# Substitutions in an antibody Fv against a plant peptidylprolyl isomerase

The target is a peptidylprolyl isomerase from Mesangiospermae.

Target sequence: MGISPLMVMWLVAIHYYGRLAAKQGWRFDSTYDHKDETGEPIPFSFILGSGKVISGIESAVRSMKVGGLRRVIIPPSQGYQNTSQEPLPPNYFDRQRLFTTIFNPTRLANGEGATLGTVIFDIELVSLRHL

Starting Fv, numbered sequentially along each chain: VH: EVKLHQSGAELVNPGASVKISCKAPGYTFDAFFIEWVKQRPGHGLEWIGEIFTFDGGTNYNEKFKDKATFTADTSSNTAYMQLSSLTSDDSAVYYCAKGYFDYWGQGTTVTVSS VL: DIELTQSPSSMYASLGERVTITCKASQDIRNDLNWFQQKPGKSPKTLIYHANKLYDGVPSRFSGSGSGQDYSLIISSLEFEDMGIYYCLQNNKYPLTFGGGTKLELK

The predicted pose of the binder on its target:
């Protein structure tokens, strides 16, 4: 019976603006619109390497310093592969429009996939905490 | 005008399962959300959850996450909701609707006998 | 979860009367509020979306108003065919939630 290795896990918090290239840079989500009871923006938190967040965001965060701000153009291969990958817009209409655009079957069949799935994120690394 | 067609009424025993179908023969089913709604007599409407037909991705109301299971079959343009471990509280009319609720199925009555 | 409180739960009204049904949200839903009509034995039918926009084919006697947390459905002159149950739905945030319904009966 072997000894399980101790896993080091990082809790990441970011602020972001998410935009869809296929809709002329339409902002589908922003953490600055997610406010708590005091009116303060709620950052998006995730565990680095959990596989729940689109890989383009994880890659960007791995090369950032706390307090850093970066615009990332994320190709479809590093973007949303399905409707379960985070961050998910909390607004019903934004979520509907995002995914029905990215996964439009007629436009994908016409070879538009490189445009449809491209997202643009402005990311601020708010905190990084060892768990 | 396009209608969603649901499977027929079900009379089932407590503890059993039932699977309701929702078919959209006039649509390409692989690129939109199907919403599921419960209506009990005198209790109004409750949103159960949704499924995205392209990837089968689901989003459940927490209240129903242990009761309902959604699947979709793009080759037949049909979405399904399975209700498990049925009790009398599950007796209701169940609707499917297209995302944005602009088209509704006719409803499926499920009756859980005593 | 965002709670919607409809008022009244039921009411009687006469033909030609102006009817107002209200829906109060537990938080700002930024006009992401919809109104549905359900007649006995039928599925719900969309009347109003985005608080005040009339769905195609809905008679112009129906209108919606409100913002923030407070919304209303108005029937300017009640007709016999308007009897039924009216529901509001918020689709600002998940989970989607409905109001408790308002049963409208002919006096």
């Amino acid at each position: 019976m072997g000894i399980s290795p101790l896993m080091v896990m990082w809790l990441v918090a970011i602020h972001y603006y998410g935009r869809l290239a296929a809709k002329q840079g339409w902002r589908f989500d922003s953490t600055y619109d997610h406010k708590d009871e005091t009116g303060e923006p709620i950052p998006f938190s995730f565990i680095l390497g959990s596989g729940k967040v689109i890989s383009g965001i994880e890659s960007a965060v791995r090369s950032m310093k706390v307090g850093g701000l970066r615009r990332v153009i994320i190709p479809p291969s590093q973007g949303y592969q399905n409707t379960s990958q985070e961050p998910l817009p909390p607004n019903y209409f934004d979520r509907q429009r995002l995914f029905t655009t990215i996964f439009n079957p007629t436009r994908l069949a016409n070879g538009e996939g490189a445009t449809l799935g491209t997202v643009i994120f402005d990311i601020e690394l708010v905190s990084l905490r060892h768990l | 005008e396009v209608k969603l067609h649901q499977s027929g009424a079900e009379l089932v025993n407590p503890g059993a399962s039932v699977k309701i179908s929702c078919k959209a023969p006039g649509y390409t089913f692989d690129a939109f959300f199907i919403e599921w709604v419960k209506q009990r007599p005198g209790h109004g409407l409750e949103w159960i959850g949704e499924i995205f037909t392209f990837d089968g991705g689901t989003n459940y109301n927490e209240k129903f996450k242990d009761k309902a299971t959604f699947t979709a079959d793009t080759s037949s343009n049909t979405a399904y909701m399975q209700l498990s471990s049925l009790t009398s509280d599950d007796s209701a009319v169940y609707y499917c609707a297209k995302g944005y609720f602009d088209y509704w199925g006719q409803g499926t009555t499920v009756t859980v006998s005593s | 979860d965002i709670e919607l409180t409809q008022s009244p739960s039921s009411m009687y009204a006469s033909l030609g009367e102006r009817v107002t049904i209200t829906c109060k949200a537990s938080q700002d839903i930024r006009n992401d509020l919809n109104w549905f009509q359900q007649k006995p034995g039928k599925s719900p039918k969309t009347l109003i979306y985005h608080a005040n926009k009339l769905y195609d084919g809905v008679p112009s006697r129906f209108s919606g108003s409100g913002s923030g947390q407070d919304y209303s459905l108005i029937i300017s002159s009640l007709e016999f065919e308007d009897m039924g149950i009216y529901y509001c739905l918020q689709n600002n945030k998940y989970p989607l939630t409905f109001g408790g319904g308002t049963k409208l009966e002919l006096k």

All structures and binding outcomes described here are computed predictions, not measurements.

1. The heavy-chain F52E/light-chain N92D variant greatly underperforms the starting design in silico, and no reliable complex is modelled. Heavy-chain F52, in CDR-H2, normally lies against target T83, F99, T100 and F103, a largely nonpolar patch that probably suits glutamate poorly. Light-chain N92, in CDR-L3, hydrogen-bonds through its backbone to target N91 and Y92. The two effects cannot be separated, and the starting design remains the parent sequence.

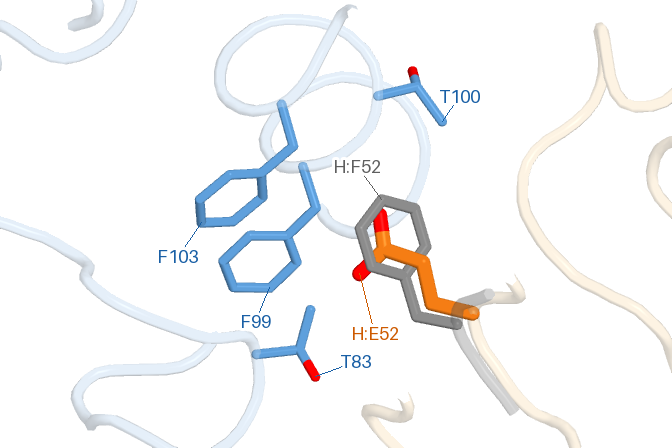
Heavy-chain F52E is overlaid on the parent pose beside target T83, F99, T100 and F103, with the old side chain gray, the new one orange and target residues blue. Dashes in these pictures mark polar contacts in a single prediction; the text goes by what most predictions agree on, which may be fewer bonds.

2. Heavy-chain Y100L/F101L is predicted to be severely damaging and is dropped. In CDR-H3, Y100 rests against target Y92, F93 and Q96 and donates or accepts a backbone hydrogen bond with Y92, which F101 only grazes. The variant has no dependable pose. Leucines may fit this aromatic surface badly, but neither substitution can be blamed alone.

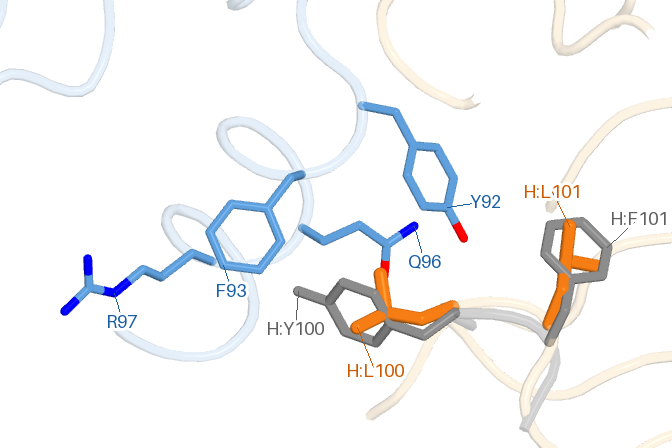
Heavy-chain Y100L/F101L is shown with target Y92, F93, Q96 and R97.

3. With heavy-chain F52I, the modelled interface deteriorates sharply, leaving no credible binding mode. Isoleucine preserves hydrophobicity, so the patch around target F99 and F103 appears also to need the reach or flat face of a ring. The parent sequence is unchanged.

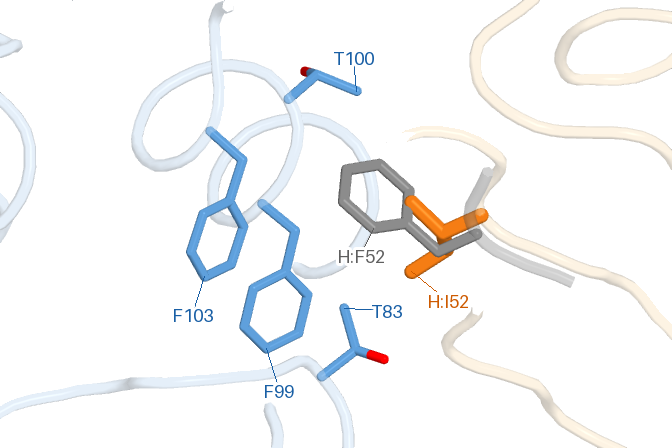
Heavy-chain F52I is overlaid on the parent pose near target T83, F99, T100 and F103.

4. Light-chain Y94A is far inferior by the score and is not kept. This CDR-L3 tyrosine contacts target Y92 and R95, whereas alanine reaches only Y92. The heavy chain also loses the packing of A31 on target P105, that of F33 on target F99, and the hydrogen bond from E35 to target Y92. The ring may therefore help seat the whole Fv.

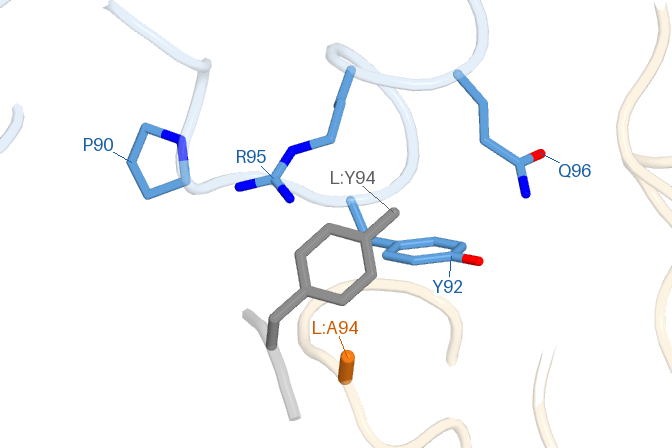
Light-chain Y94A is shown with target P90, Y92, R95 and Q96.

5. Heavy-chain F54L is predicted to be very harmful. The CDR-H2 phenylalanine spans target F103 and L108, but leucine retains only F103, probably because it covers less of this hydrophobic surface. A new hydrogen bond from heavy-chain Y100 to the backbone of target R97 does not compensate, and F54 stays.

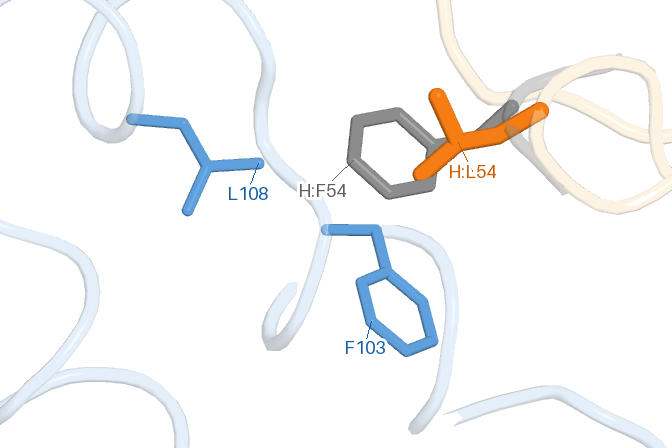
Heavy-chain F54L is shown with target F103 and L108.

6. Light-chain N92E underperforms by a wide margin in silico and is discarded. The asparagine's hydrogen bonds to target N91 and Y92 use its backbone, which glutamate shares, yet the variant finds no convincing pose. The added length or negative charge may be unwelcome so close to the target.

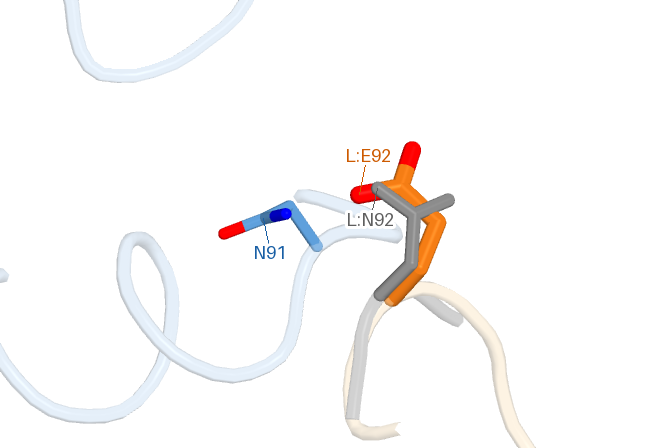
Light-chain N92E is overlaid on the parent pose beside target N91.

7. Heavy-chain F52V is predicted to be strongly damaging, with no reliable docking geometry. Valine is smaller than isoleucine and likewise branched and aliphatic, so it presumably cannot replace the ring against target T83, F99, T100 and F103. F52 is retained.

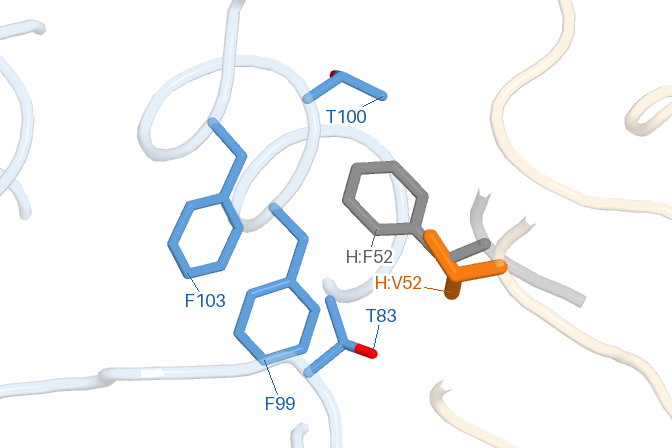
Heavy-chain F52V is shown with target T83, F99, T100 and F103.

8. With heavy-chain A31G, the modelled interface improves. The CDR-H1 alanine sits against target P105, while glycine only brushes T100, F103 and P105, and heavy-chain F54 gains contact with P105. Removing the methyl group may let the neighbouring loops settle more comfortably. This variant becomes the parent sequence.

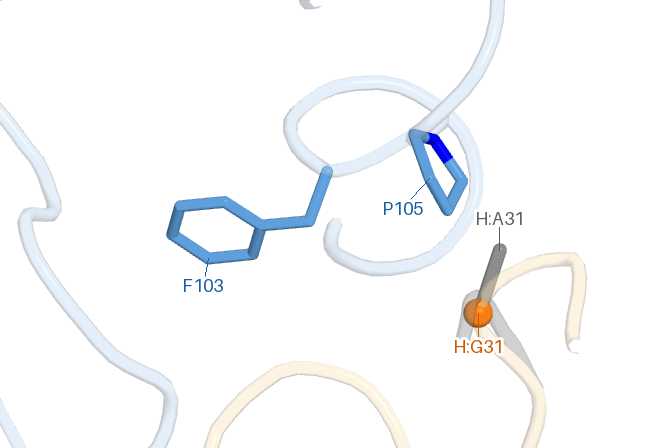
Heavy-chain A31G is shown with target F103 and P105.

9. Heavy-chain D55E is inferior by the score and is not adopted. Both acids, in CDR-H2, contact target N82 and T83 and hydrogen-bond to the side chain and backbone of T83. The contacts thus do not explain the result, although the longer, more flexible glutamate may be harder to hold in place.

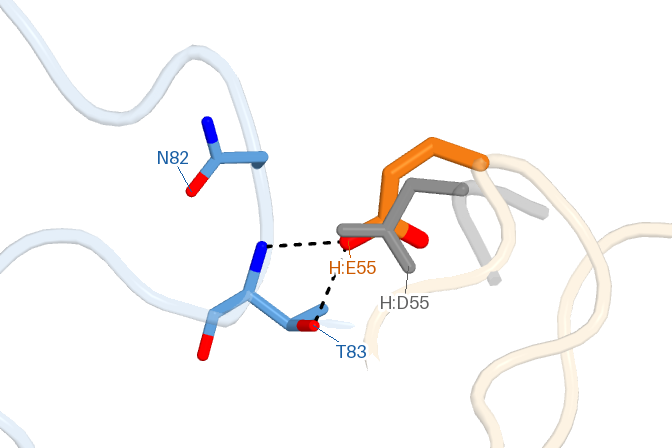
Heavy-chain D55E is shown with target N82 and T83.

10. Light-chain N92A is predicted to be advantageous and joins heavy-chain A31G in the parent sequence. The backbone hydrogen bonds to target N91 and Y92 give way to glancing contact with P90, N91 and Y92. Light-chain Y94 gains packing against target P90, while heavy-chain Y100 loses its packing against target Y92. These changes offer no clear explanation, but comparison with glutamate suggests that a small, neutral residue fits best.

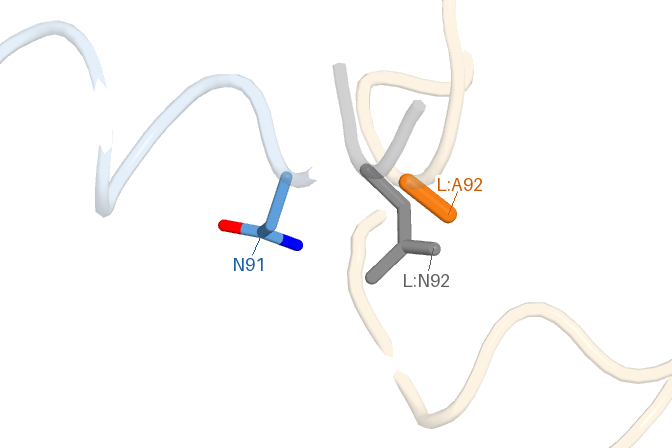
Light-chain N92A is shown with target N91.

11. Heavy-chain F52N falls far below the parent sequence in silico and is rejected. No trustworthy pose replaces the packing against target T83, F99, T100 and F103. A small polar amide does no better than the aliphatic side chains, which supports a need for a large aromatic residue.

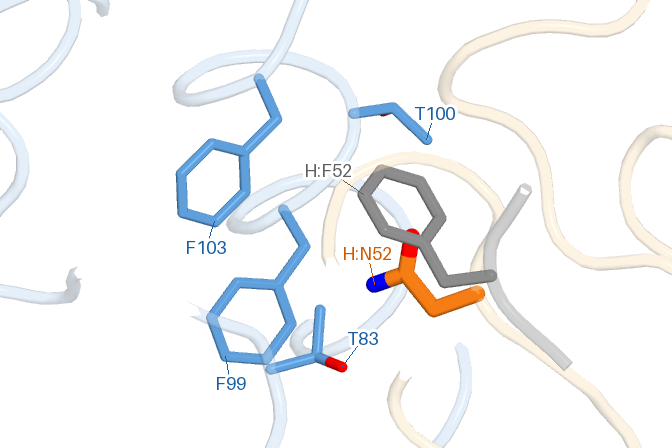
Heavy-chain F52N is overlaid on the parent pose near target T83, F99, T100 and F103.

12. Heavy-chain Y100G/light-chain N91T outperforms the parent sequence in silico, and both substitutions are carried forward. Glycine keeps the backbone hydrogen bond to target Y92 but gives up the tyrosine's packing on F93 and Q96 and its hydrogen bond to the R97 backbone. In CDR-L3, asparagine contacts only target Y92, whereas threonine contacts Y92 and F93 and forms a main-chain hydrogen bond with Y92. Heavy-chain F101 now rests on target Y92, and light-chain R30 forms a salt bridge with target D33. Removing the bulky ring may allow this repacking, though the gain belongs to the pair.

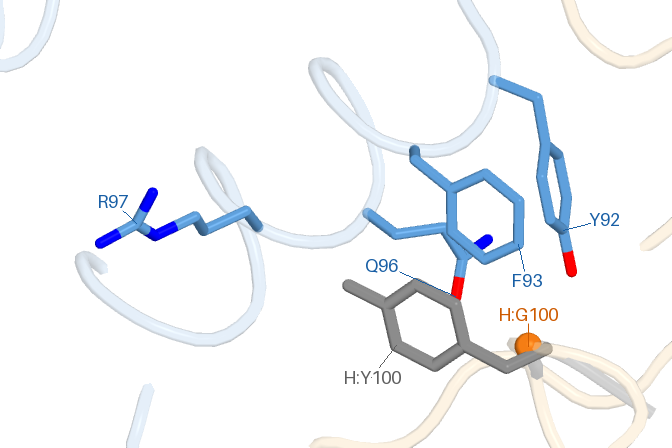
Heavy-chain Y100G is shown with target Y92, F93, Q96 and R97.

13. Light-chain R30L is predicted to be tolerated, with no real gain, so the parent sequence keeps arginine. The CDR-L1 salt bridge to target D33 disappears, and leucine makes no persistent contact. The ion pair apparently contributes little, as is common when charges are exposed to solvent.

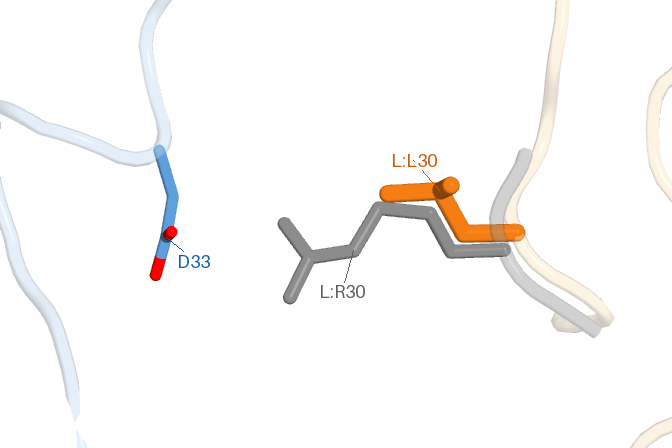
Light-chain R30L is shown with target D33.

14. With light-chain T91N, a return to the starting residue, the modelled interface deteriorates. Asparagine preserves the main-chain hydrogen bond and packing with target Y92 but loses F93. Threonine is therefore favored when heavy-chain G100 is present, perhaps because its methyl group suits the F93 ring, and it is retained.

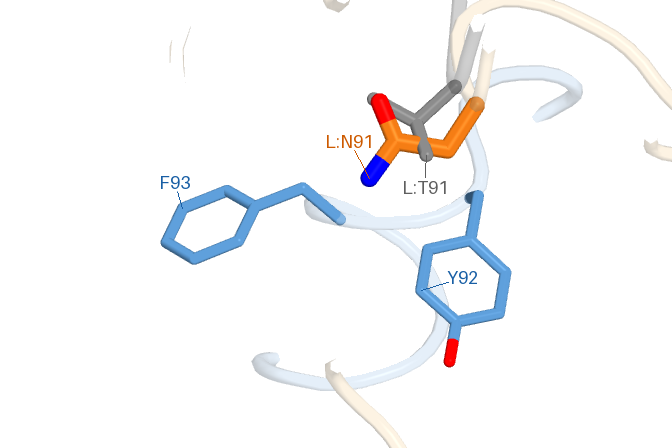
Light-chain T91N is shown with target Y92 and F93.

15. Heavy-chain T28D/F32D is predicted to be harmless but no better, and is not carried forward. Neither original CDR-H1 residue contacts the target consistently. D28 remains uninvolved and D32 just grazes target T100, so the added charges probably lie outside the main interface. Heavy-chain G100 loses its backbone hydrogen bond to target Y92 without an evident net cost.

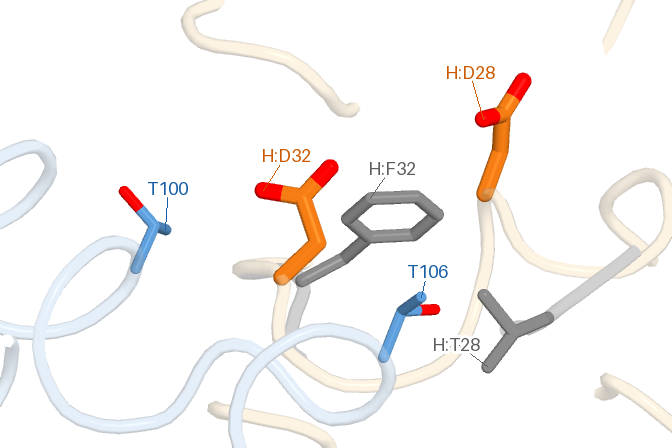
Heavy-chain T28D/F32D is shown with target T100 and T106.

16. Light-chain D32Q/Y94R is predicted to be highly damaging and is set aside. D32, in CDR-L1, hydrogen-bonds to target N91, and Y94 lies against target Y92 and R95, but the variant yields no dependable complex. Arginine removes the ring and could repel target R95. That reading agrees with the Y94A result, although D32Q may also contribute.

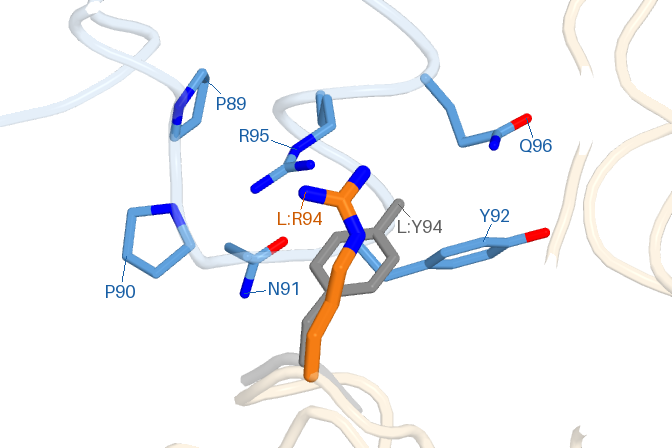
Light-chain Y94R is overlaid on the parent pose near target P90, N91, Y92, R95 and Q96.

17. Heavy-chain F33Y/light-chain K93G is level with the parent sequence by the score and does not replace it. Heavy-chain F33, in CDR-H1, contacts target Q96, F99 and T100, while tyrosine keeps only Q96. At light-chain position 93, lysine and glycine alike merely skim target P90. The lost packing has no apparent cost, though the substitutions could offset each other.

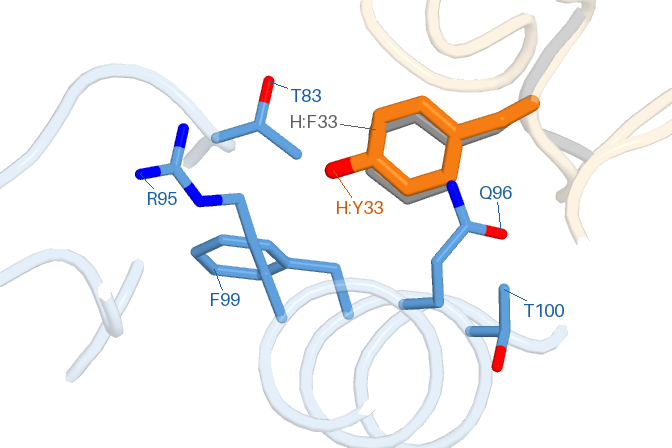
Heavy-chain F33Y is shown with target T83, R95, Q96, F99 and T100.

The best design is variant 12, which carries heavy-chain A31G/Y100G and light-chain N91T/N92A. It is far superior to the starting design in silico, and its interface is modelled with confidence.

Final Fv: VH: EVKLHQSGAELVNPGASVKISCKAPGYTFDGFFIEWVKQRPGHGLEWIGEIFTFDGGTNYNEKFKDKATFTADTSSNTAYMQLSSLTSDDSAVYYCAKGGFDYWGQGTTVTVSS VL: DIELTQSPSSMYASLGERVTITCKASQDIRNDLNWFQQKPGKSPKTLIYHANKLYDGVPSRFSGSGSGQDYSLIISSLEFEDMGIYYCLQTAKYPLTFGGGTKLELK

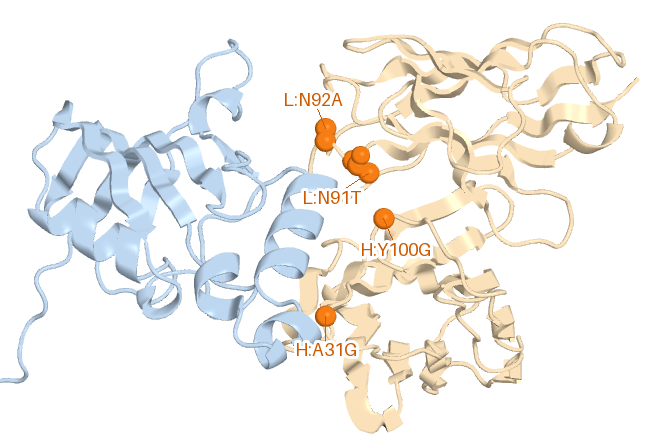
The final complex is shown with the target pale blue, the binder pale orange and the side chains that differ from the start as orange spheres.

The predictions favor a binder that covers two neighbouring target surfaces. On the patch formed by target T83, F99, T100, F103 and L108, they favor phenylalanine at heavy-chain positions 52 and 54, with the short D55 hydrogen-bonding to target T83. Around target Y92, F93 and R95, they favor the ring of light-chain Y94 and a compact threonine at light-chain position 91, paired with heavy-chain G100. Heavy-chain F101 and light-chain L96 add packing on target Y92, heavy-chain E35 and E50 hydrogen-bond to target Q96, and light-chain D32 does so to target N91, although none of these is tested alone.

Small, neutral residues are favored at heavy-chain position 31 and light-chain position 92, while light-chain R30 and heavy-chain T28 and F32 appear permissive. The predictions argue against replacing the rings at heavy-chain positions 52 and 54 or light-chain position 94 with non-aromatic side chains, against lengthening heavy-chain D55, and against glutamate at light-chain position 92.